# Mutating a minibinder against a bacterial cupin

The target is a cupin domain-containing protein from Telmatobacter bradus, and the sequence used here may be just one domain of it. The binding site spans several β-strands and their neighbouring loops.

Target sequence: MDYTFLANLQQEFTLPEKGILSHILHKDDNVNVTLIGFAAGEELSAHSAPTPAILYFLEGAAEVQLGNDKVSALAGSFIHMPAMLPHGISAKSPVRMLLVQIKTGGH

Starting minibinder, 63 residues: NNVEGLYEIEVPEELANQFMKKMIDAGADVYKVTPTPDGTVAFYTDDIELAKEILEALLEEAQ

Computed backbone of the complex, before any changes:
């Protein structure tokens, strides 16, 4: 029975000066937990996913598309997205974000 | 250094966002570098075989 412990997610990697860095923190049959760093101005364009997800912002400022709405996310911002909700992320500064993808539900 | 010990794959710019998302969904480490003038985007990953499979599938769909 293995567990994952990371004392400080702010210390897992240095935010990139350009581009988008994605680093898996934990992966099993039920869940993927990924830490994503954006350089300022980077985007992941809107798309839909078949599984629910949680976004949690550790630092920076982003504009997040959620269906037909847009919200401003800052450090401490939390978003739960049901499956199939279109979503996209536009970094307005360097951003560090946690992505939790929930894979159980097809069993 | 975010690229140390990783494999490089170049992806057509028009497929880069889809490629990034599929790599994230599969749970691979992936680093997308800002596009170059030659119309491709460099990606770095620890799973080159998965990256090749994803890119081949995207190229096939784009036909």
């Amino acid at each position: 029975m293995d567990y994952t412990f990371l004392a400080n997610l702010q210390q897992e990697f240095t935010l990139p000066e350009k581009g988008i860095l994605s680093h898996i923190l934990h992966k099993d049959d039920n869940v993927n937990v990924t830490l994503i760093g954006f350089a300022a101005g980077e985007e992941l364009s809107a798309h839909s996913a078949p599984t629910p997800a949680i976004l949690y912002f550790l630092e920076g400022a982003a504009e997040v598309q959620l269906g037909n709405d847009k919200v401003s996310a800052l450090a401490g911002s939390f978003i739960h997205m049901p499956a199939m909700l279109p979503h996209g992320i536009s970094a307005k500064s360097p951003v560090r974000m946690l992505l939790v993808q929930i894979k159980t539900g097809g069993h | 250094n975010n690229v140390e010990g990783l494999y490089e794959i170049e992806v057509p710019e028009e497929l880069a966002n889809q490629f990034m998302k599929k790599m994230i969904d599969a749970g691979a480490d992936v680093y997308k570098v800002t596009p170059t003038p030659d119309g491709t985007v460099a990606f770095y990953t620890d799973d080159i075989e998965l990256a090749k499979e994803i890119l081949e599938a995207l190229l096939e769909e784009a036909q």

All structures and binding effects here are computational predictions, with no experimental measurement behind them.

In the starting model, the binder's second strand pairs with the target's backbone at Ile20 and Ser22, while its first helix lies against target Ile20, Ser22 and His47. Each design is made from, and compared with, the best so far, called the template.

## Design 1: D25E and Y31R

Together, D25E and Y31R rank lower than the starting template. Binder Tyr31, on the second strand, rests against target Pro16, Gly19, Ile20 and Leu21 and hydrogen-bonds to the Lys18 backbone. Arginine keeps only the Leu21 contact. In the helix, Glu25 trades the aspartate's hydrogen bonds with target Asn32 and Gln101 for one with His47. Either change could be responsible, and neither is kept.

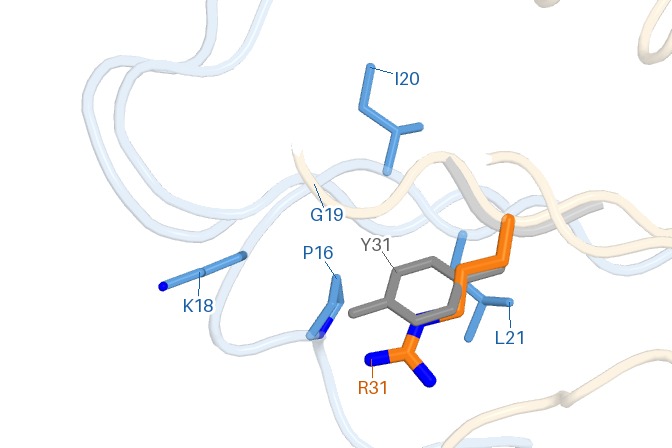
Y31R beside target Pro16, Lys18, Gly19, Ile20 and Leu21, with the old side chain gray, the new one orange and target residues blue. Each close-up shows one of several predicted models, with close polar atoms joined by dashes; the description keeps to bonds found in a majority of the models.

## Design 2: G5L and N17D

G5L with N17D gives a predicted gain. In the binder's helix, Asn17 only grazes target Ser45, whereas Asp17 hydrogen-bonds to both its side chain and its backbone, as suits a carboxylate, a strong acceptor. Leu5, in the N-terminal loop, brushes target Leu21 where glycine had no steady contact. Binder Val3 and Ile24 also gain contacts with target His23 and Ile36, respectively, though other contacts are lost. The serine bonds are a plausible cause, but neither mutation is tested alone. This design becomes the template.

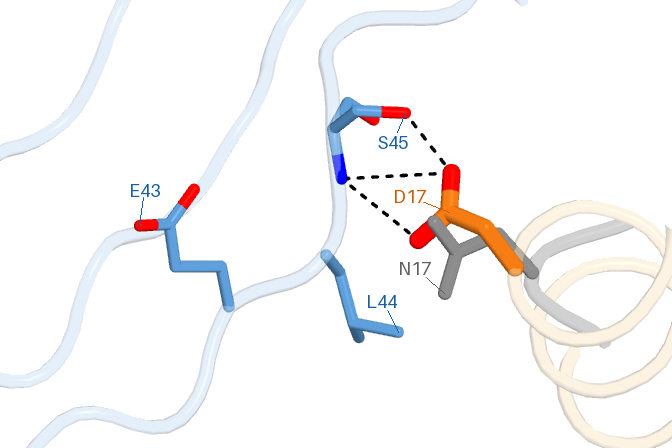
N17D with target Glu43, Leu44 and Ser45.

## Design 3: Y31T and T34L

Predicted binding is reduced by Y31T plus T34L. Threonine is too small to cover the tyrosine's patch and touches only target Leu21. Further along the strand, Leu34 settles against target Lys18, which Thr34 only skimmed. Binder Lys32 gains a salt bridge to target Glu42, yet the new contacts evidently do not offset the cost of the pair. The template stays.

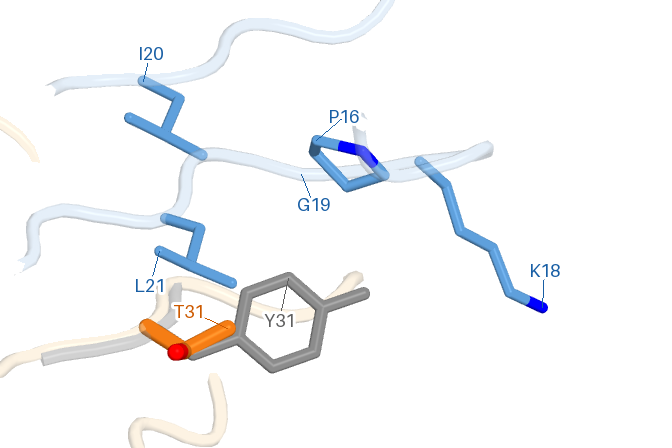
Y31T with target Pro16, Lys18, Gly19, Ile20 and Leu21.

## Design 4: K21Q

K21Q leaves predicted binding essentially unchanged. Lys21, in the binder's helix, lies along target Leu44, Ser45 and His47 and hydrogen-bonds to Ser45. Glutamine concentrates on His47, touching it and forming a hydrogen bond, which may compensate for leaving the serine. The mutation is not adopted.

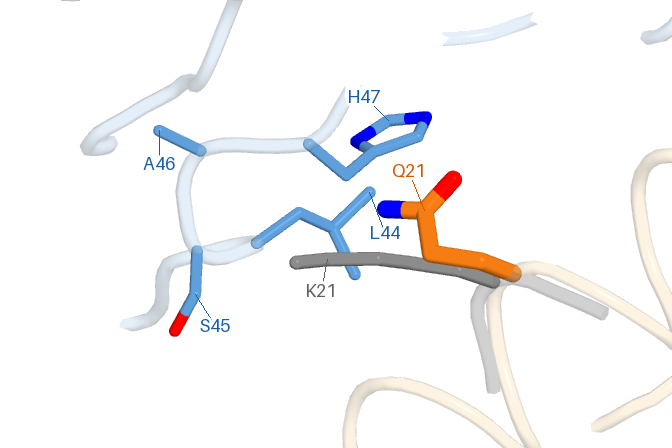
K21Q with target Leu44, Ser45, Ala46 and His47.

## Design 5: N1P and K32E

N1P combined with K32E produces a large predicted loss. The variant cannot be placed reliably on the target, so its contacts are unknown. In the template, binder Asn1 just reaches target Gln11 and Glu12, while Lys32 pairs its backbone with target Ile20 and leans against it. The charge reversal is the likelier culprit, but this pair cannot establish that. Both are dropped.

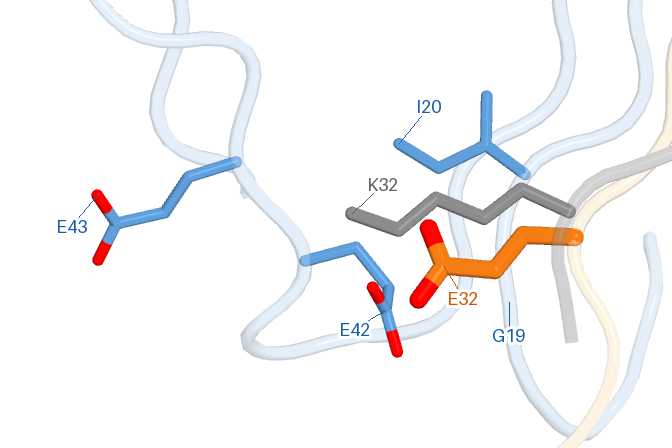
K32E laid onto the template's pose, with target Gly19, Ile20, Glu42 and Glu43.

## Design 6: D29R

D29R ranks far lower. Asp29, in the loop before the binder's second strand, sits against target His23 and hydrogen-bonds to it and to the backbone of target Ile24. Arginine is much longer and donates hydrogen bonds instead of accepting them, so it probably cannot fill this role. No dependable binding mode emerges, and Asp29 stays.

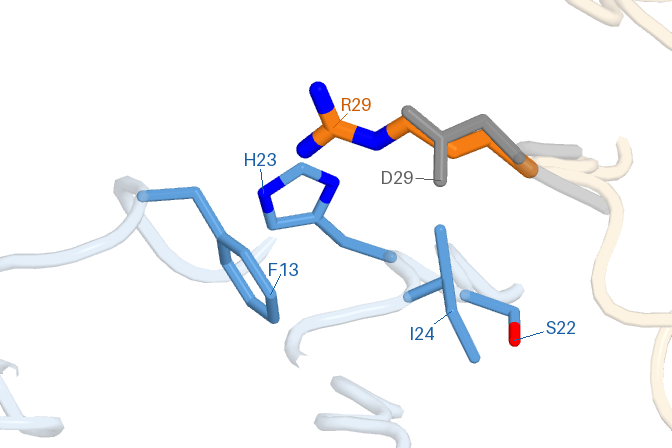
D29R laid onto the template's pose, with target Phe13, Ser22, His23 and Ile24.

## Design 7: K32E

On its own, K32E is predicted to destabilize the complex severely. Its position on the target is again uncertain, so the loss in design 5 does not require N1P. Glutamate could in principle keep the backbone pairing with target Ile20, which points to the side chain: a negative charge may be repelled by nearby target Glu42 and Glu43. The template keeps Lys32.

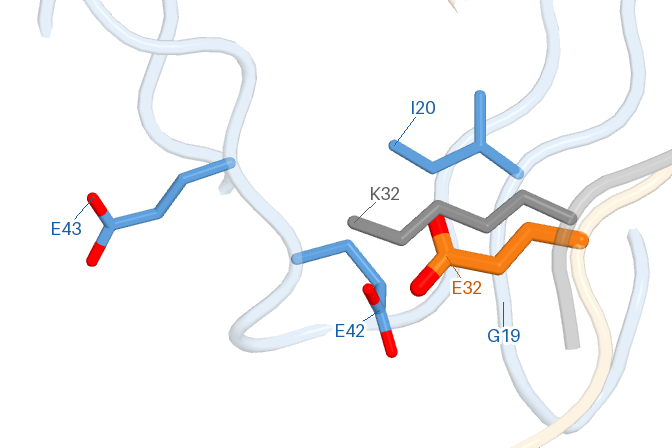
K32E laid onto the template's pose, with target Gly19, Ile20, Glu42 and Glu43.

## Design 8: T34G

The modelled interaction gets stronger with T34G. Binder Thr34 makes only marginal contact with target Lys18, Gly19 and Glu42, and glycine makes no steady contact, so the contacts do not explain the gain. Removing the side chain may relieve crowding or let the strand relax. This design is the new template, carrying G5L, N17D and T34G.

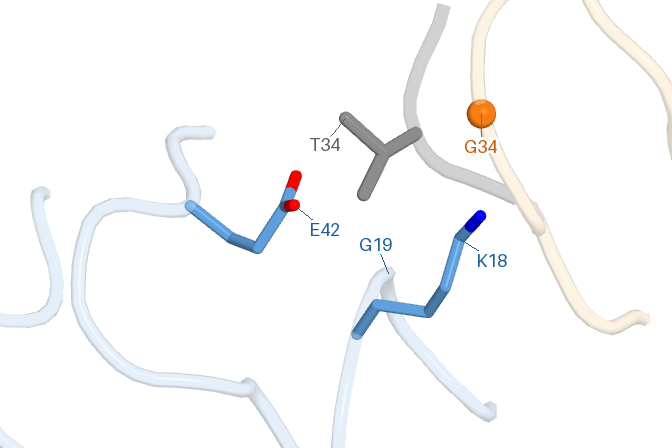
T34G with target Lys18, Gly19 and Glu42.

## Design 9: D29R

Repeated on the new template, D29R brings a large predicted loss. The model again fails to settle on a bound arrangement. The same result in two backgrounds suggests that the binder depends on the aspartate's hydrogen bonds to target His23 and the Ile24 backbone, or cannot fit arginine there. The mutation is discarded.

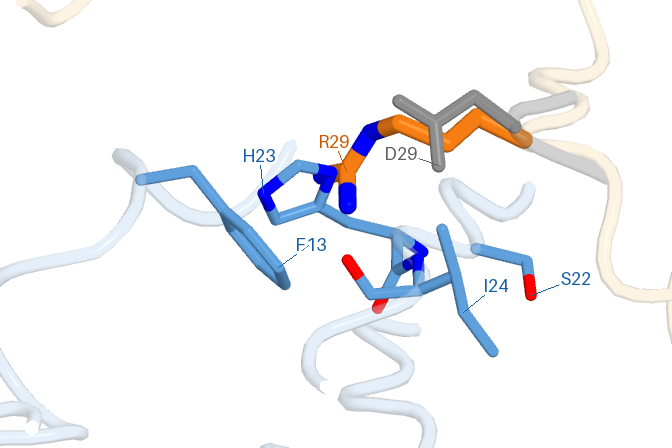
D29R laid onto the template's pose, with target Phe13, Ser22, His23 and Ile24.

## Design 10: M20K

With M20K, predicted binding is sharply reduced. Met20 extends from the binder's helix onto target Ile20 and Leu44, both hydrophobic. Lysine is similarly long and flexible, but would bring a charge into that nonpolar patch, probably at a high cost in lost hydration. The variant has no trustworthy placement, and methionine is retained.

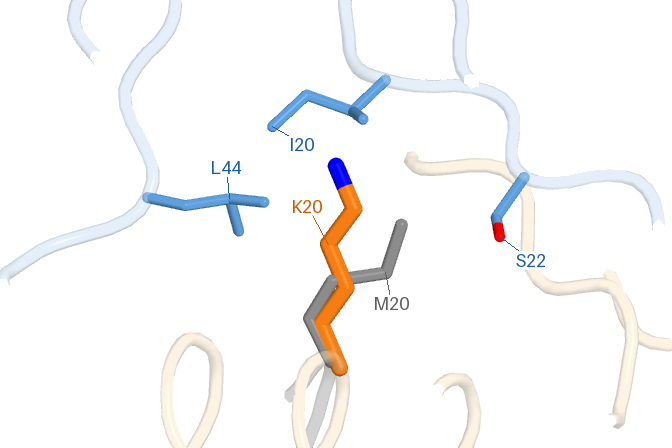
M20K laid onto the template's pose, with target Ile20, Ser22 and Leu44.

## Design 11: N1S

N1S ranks about level with the template. The binder's first residue shifts from glancing contacts with target Thr14 and Leu21 to equally light ones with Gln11, Glu12 and Phe13. A loosely held terminus probably contributes little with either small polar residue. Asn1 remains.

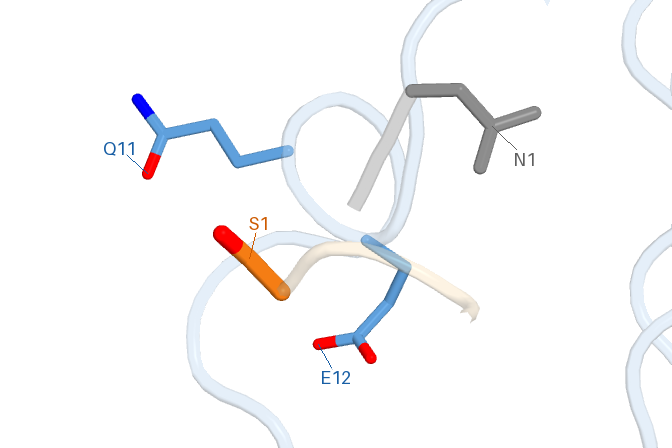
N1S with target Gln11 and Glu12, the old binder laid onto the new pose.

## Design 12: D25E and Y31E

D25E paired with Y31E yields no clear predicted gain or loss. Binder Glu25 gives up the hydrogen bond to target Gln101 and only skims Asn32, His47, Ala49 and Gln101. Glu31 retains just Leu21 from the tyrosine's target contacts, while binder Asp17 gains contact with target Ser45. The contacts do not explain why so much can be lost at no apparent cost, but they caution against blaming designs 1 and 3 simply on the missing ring. The template is unchanged.

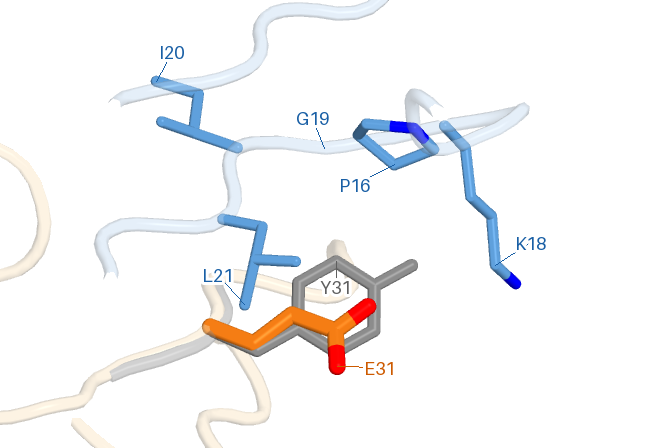
Y31E with target Pro16, Lys18, Gly19, Ile20 and Leu21.

## Design 13: K21Q

On the current template, K21Q makes the modelled interaction much weaker. Binder Lys21 hydrogen-bonds to target Ser45 and lies against Ser45 and His47, whereas the glutamine variant cannot be positioned with confidence. The same mutation was neutral in design 4, whose template differs only by having Thr34. The contacts do not account for the difference, which could reflect the background or an unstable prediction. Lys21 is kept.

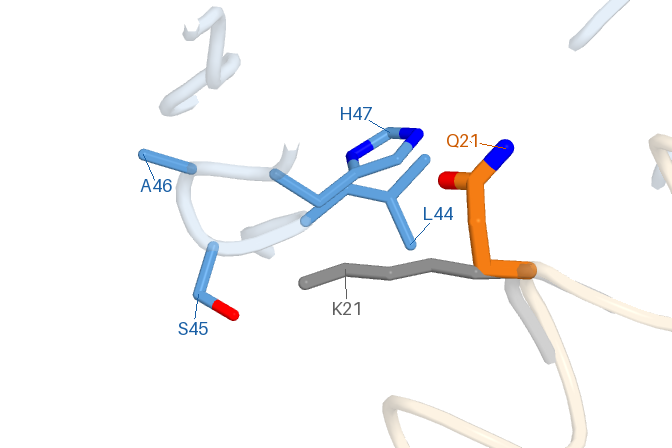
K21Q laid onto the template's pose, with target Leu44, Ser45, Ala46 and His47.

## Design 14: I24V and D29S

I24V with D29S ranks far below the template. Binder Ile24 fits against target Ser22 and Ile36, and valine is one carbon smaller. Serine at binder position 29 lacks the aspartate's charge and reach toward target His23 and the Ile24 backbone. With no reliable model of the complex, the loss cannot be assigned to either mutation, though it agrees with the earlier sensitivity of position 29. Neither is carried forward.

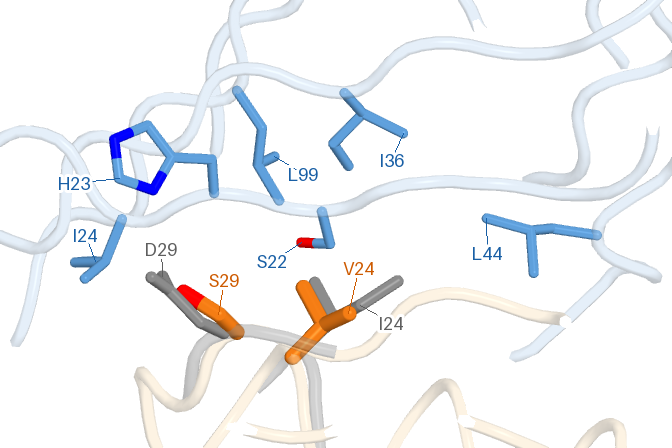
I24V and D29S laid onto the template's pose, with target Ser22, His23, Ile24, Ile36, Leu44 and Leu99.

## Design 15: N2E

Predicted binding holds steady with N2E. In the binder's N-terminal loop, Asn2 rests against target Phe13, and glutamate replaces this contact with a hydrogen bond to Thr14. The exchange appears roughly even, so the template stands.

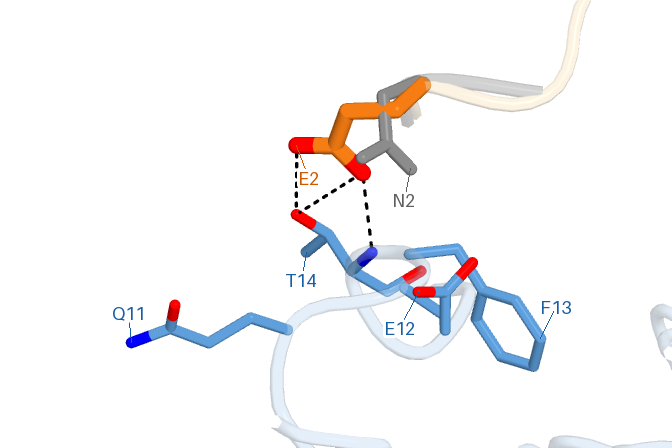
N2E with target Gln11, Glu12, Phe13 and Thr14.

## Design 16: K21Q and Y31E

K21Q and Y31E together rank about the same as the template. Binder Gln21 keeps a hydrogen bond to the target Ser45 backbone and contact with His47, while Glu31 again touches only target Leu21. Binder Ile24 gains contact with target Leu44, and Asp25 loses its bond to target Gln101. Glutamine is therefore tolerated in some combinations, despite design 13. Neither mutation is adopted.

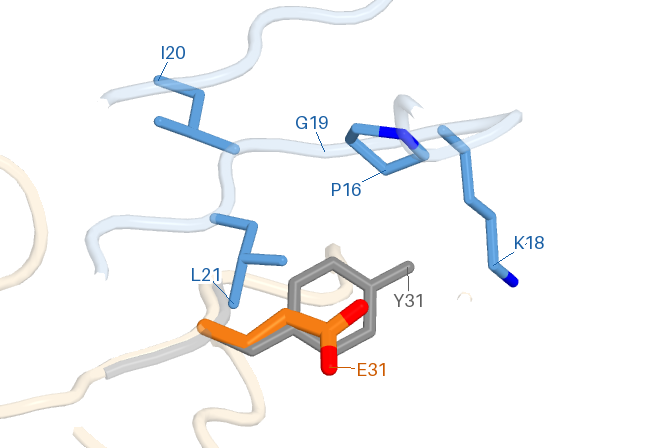
Y31E with target Pro16, Lys18, Gly19, Ile20 and Leu21.

## The resulting binder

The best overall is design 8, with G5L, N17D and T34G. It ranks far higher than the starting binder, and its interface is predicted with confidence.

Final sequence: NNVELLYEIEVPEELADQFMKKMIDAGADVYKVGPTPDGTVAFYTDDIELAKEILEALLEEAQ

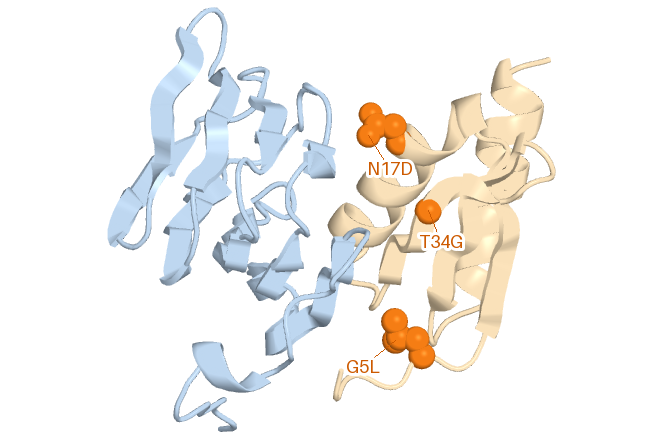
The whole final complex, with the target pale blue, the binder pale orange and side chains that differ from the start as orange spheres.

## What this target wants from a binder

The predictions favor a strand that pairs with the target's backbone, through binder Val30 at target Ser22 and binder Lys32 at target Ile20. Three binder side chains stand out: a short, acidic Asp29 facing target His23 and the Ile24 backbone, a hydrophobic Met20 over target Ile20 and Leu44, and a positive Lys32 near target Glu42. Avoid D29R, M20K and K32E, each of which alone causes a large predicted loss.

Along the helix, the models favor hydrogen-bonding partners for target Ser45. Binder Asp17 supplies one, though its gain is shared with Leu5, and Lys21 is a safer choice than the inconsistent glutamine. Binder Ile24 is worth keeping against target Ile36, although it is never varied alone.

On the strand, glycine is preferred to threonine at binder position 34. Tyr31 makes broad contact, yet pairs containing glutamate there are neutral, while those containing arginine or threonine rank lower. The binder's first two positions tolerate the polar swaps tried, with no predicted benefit.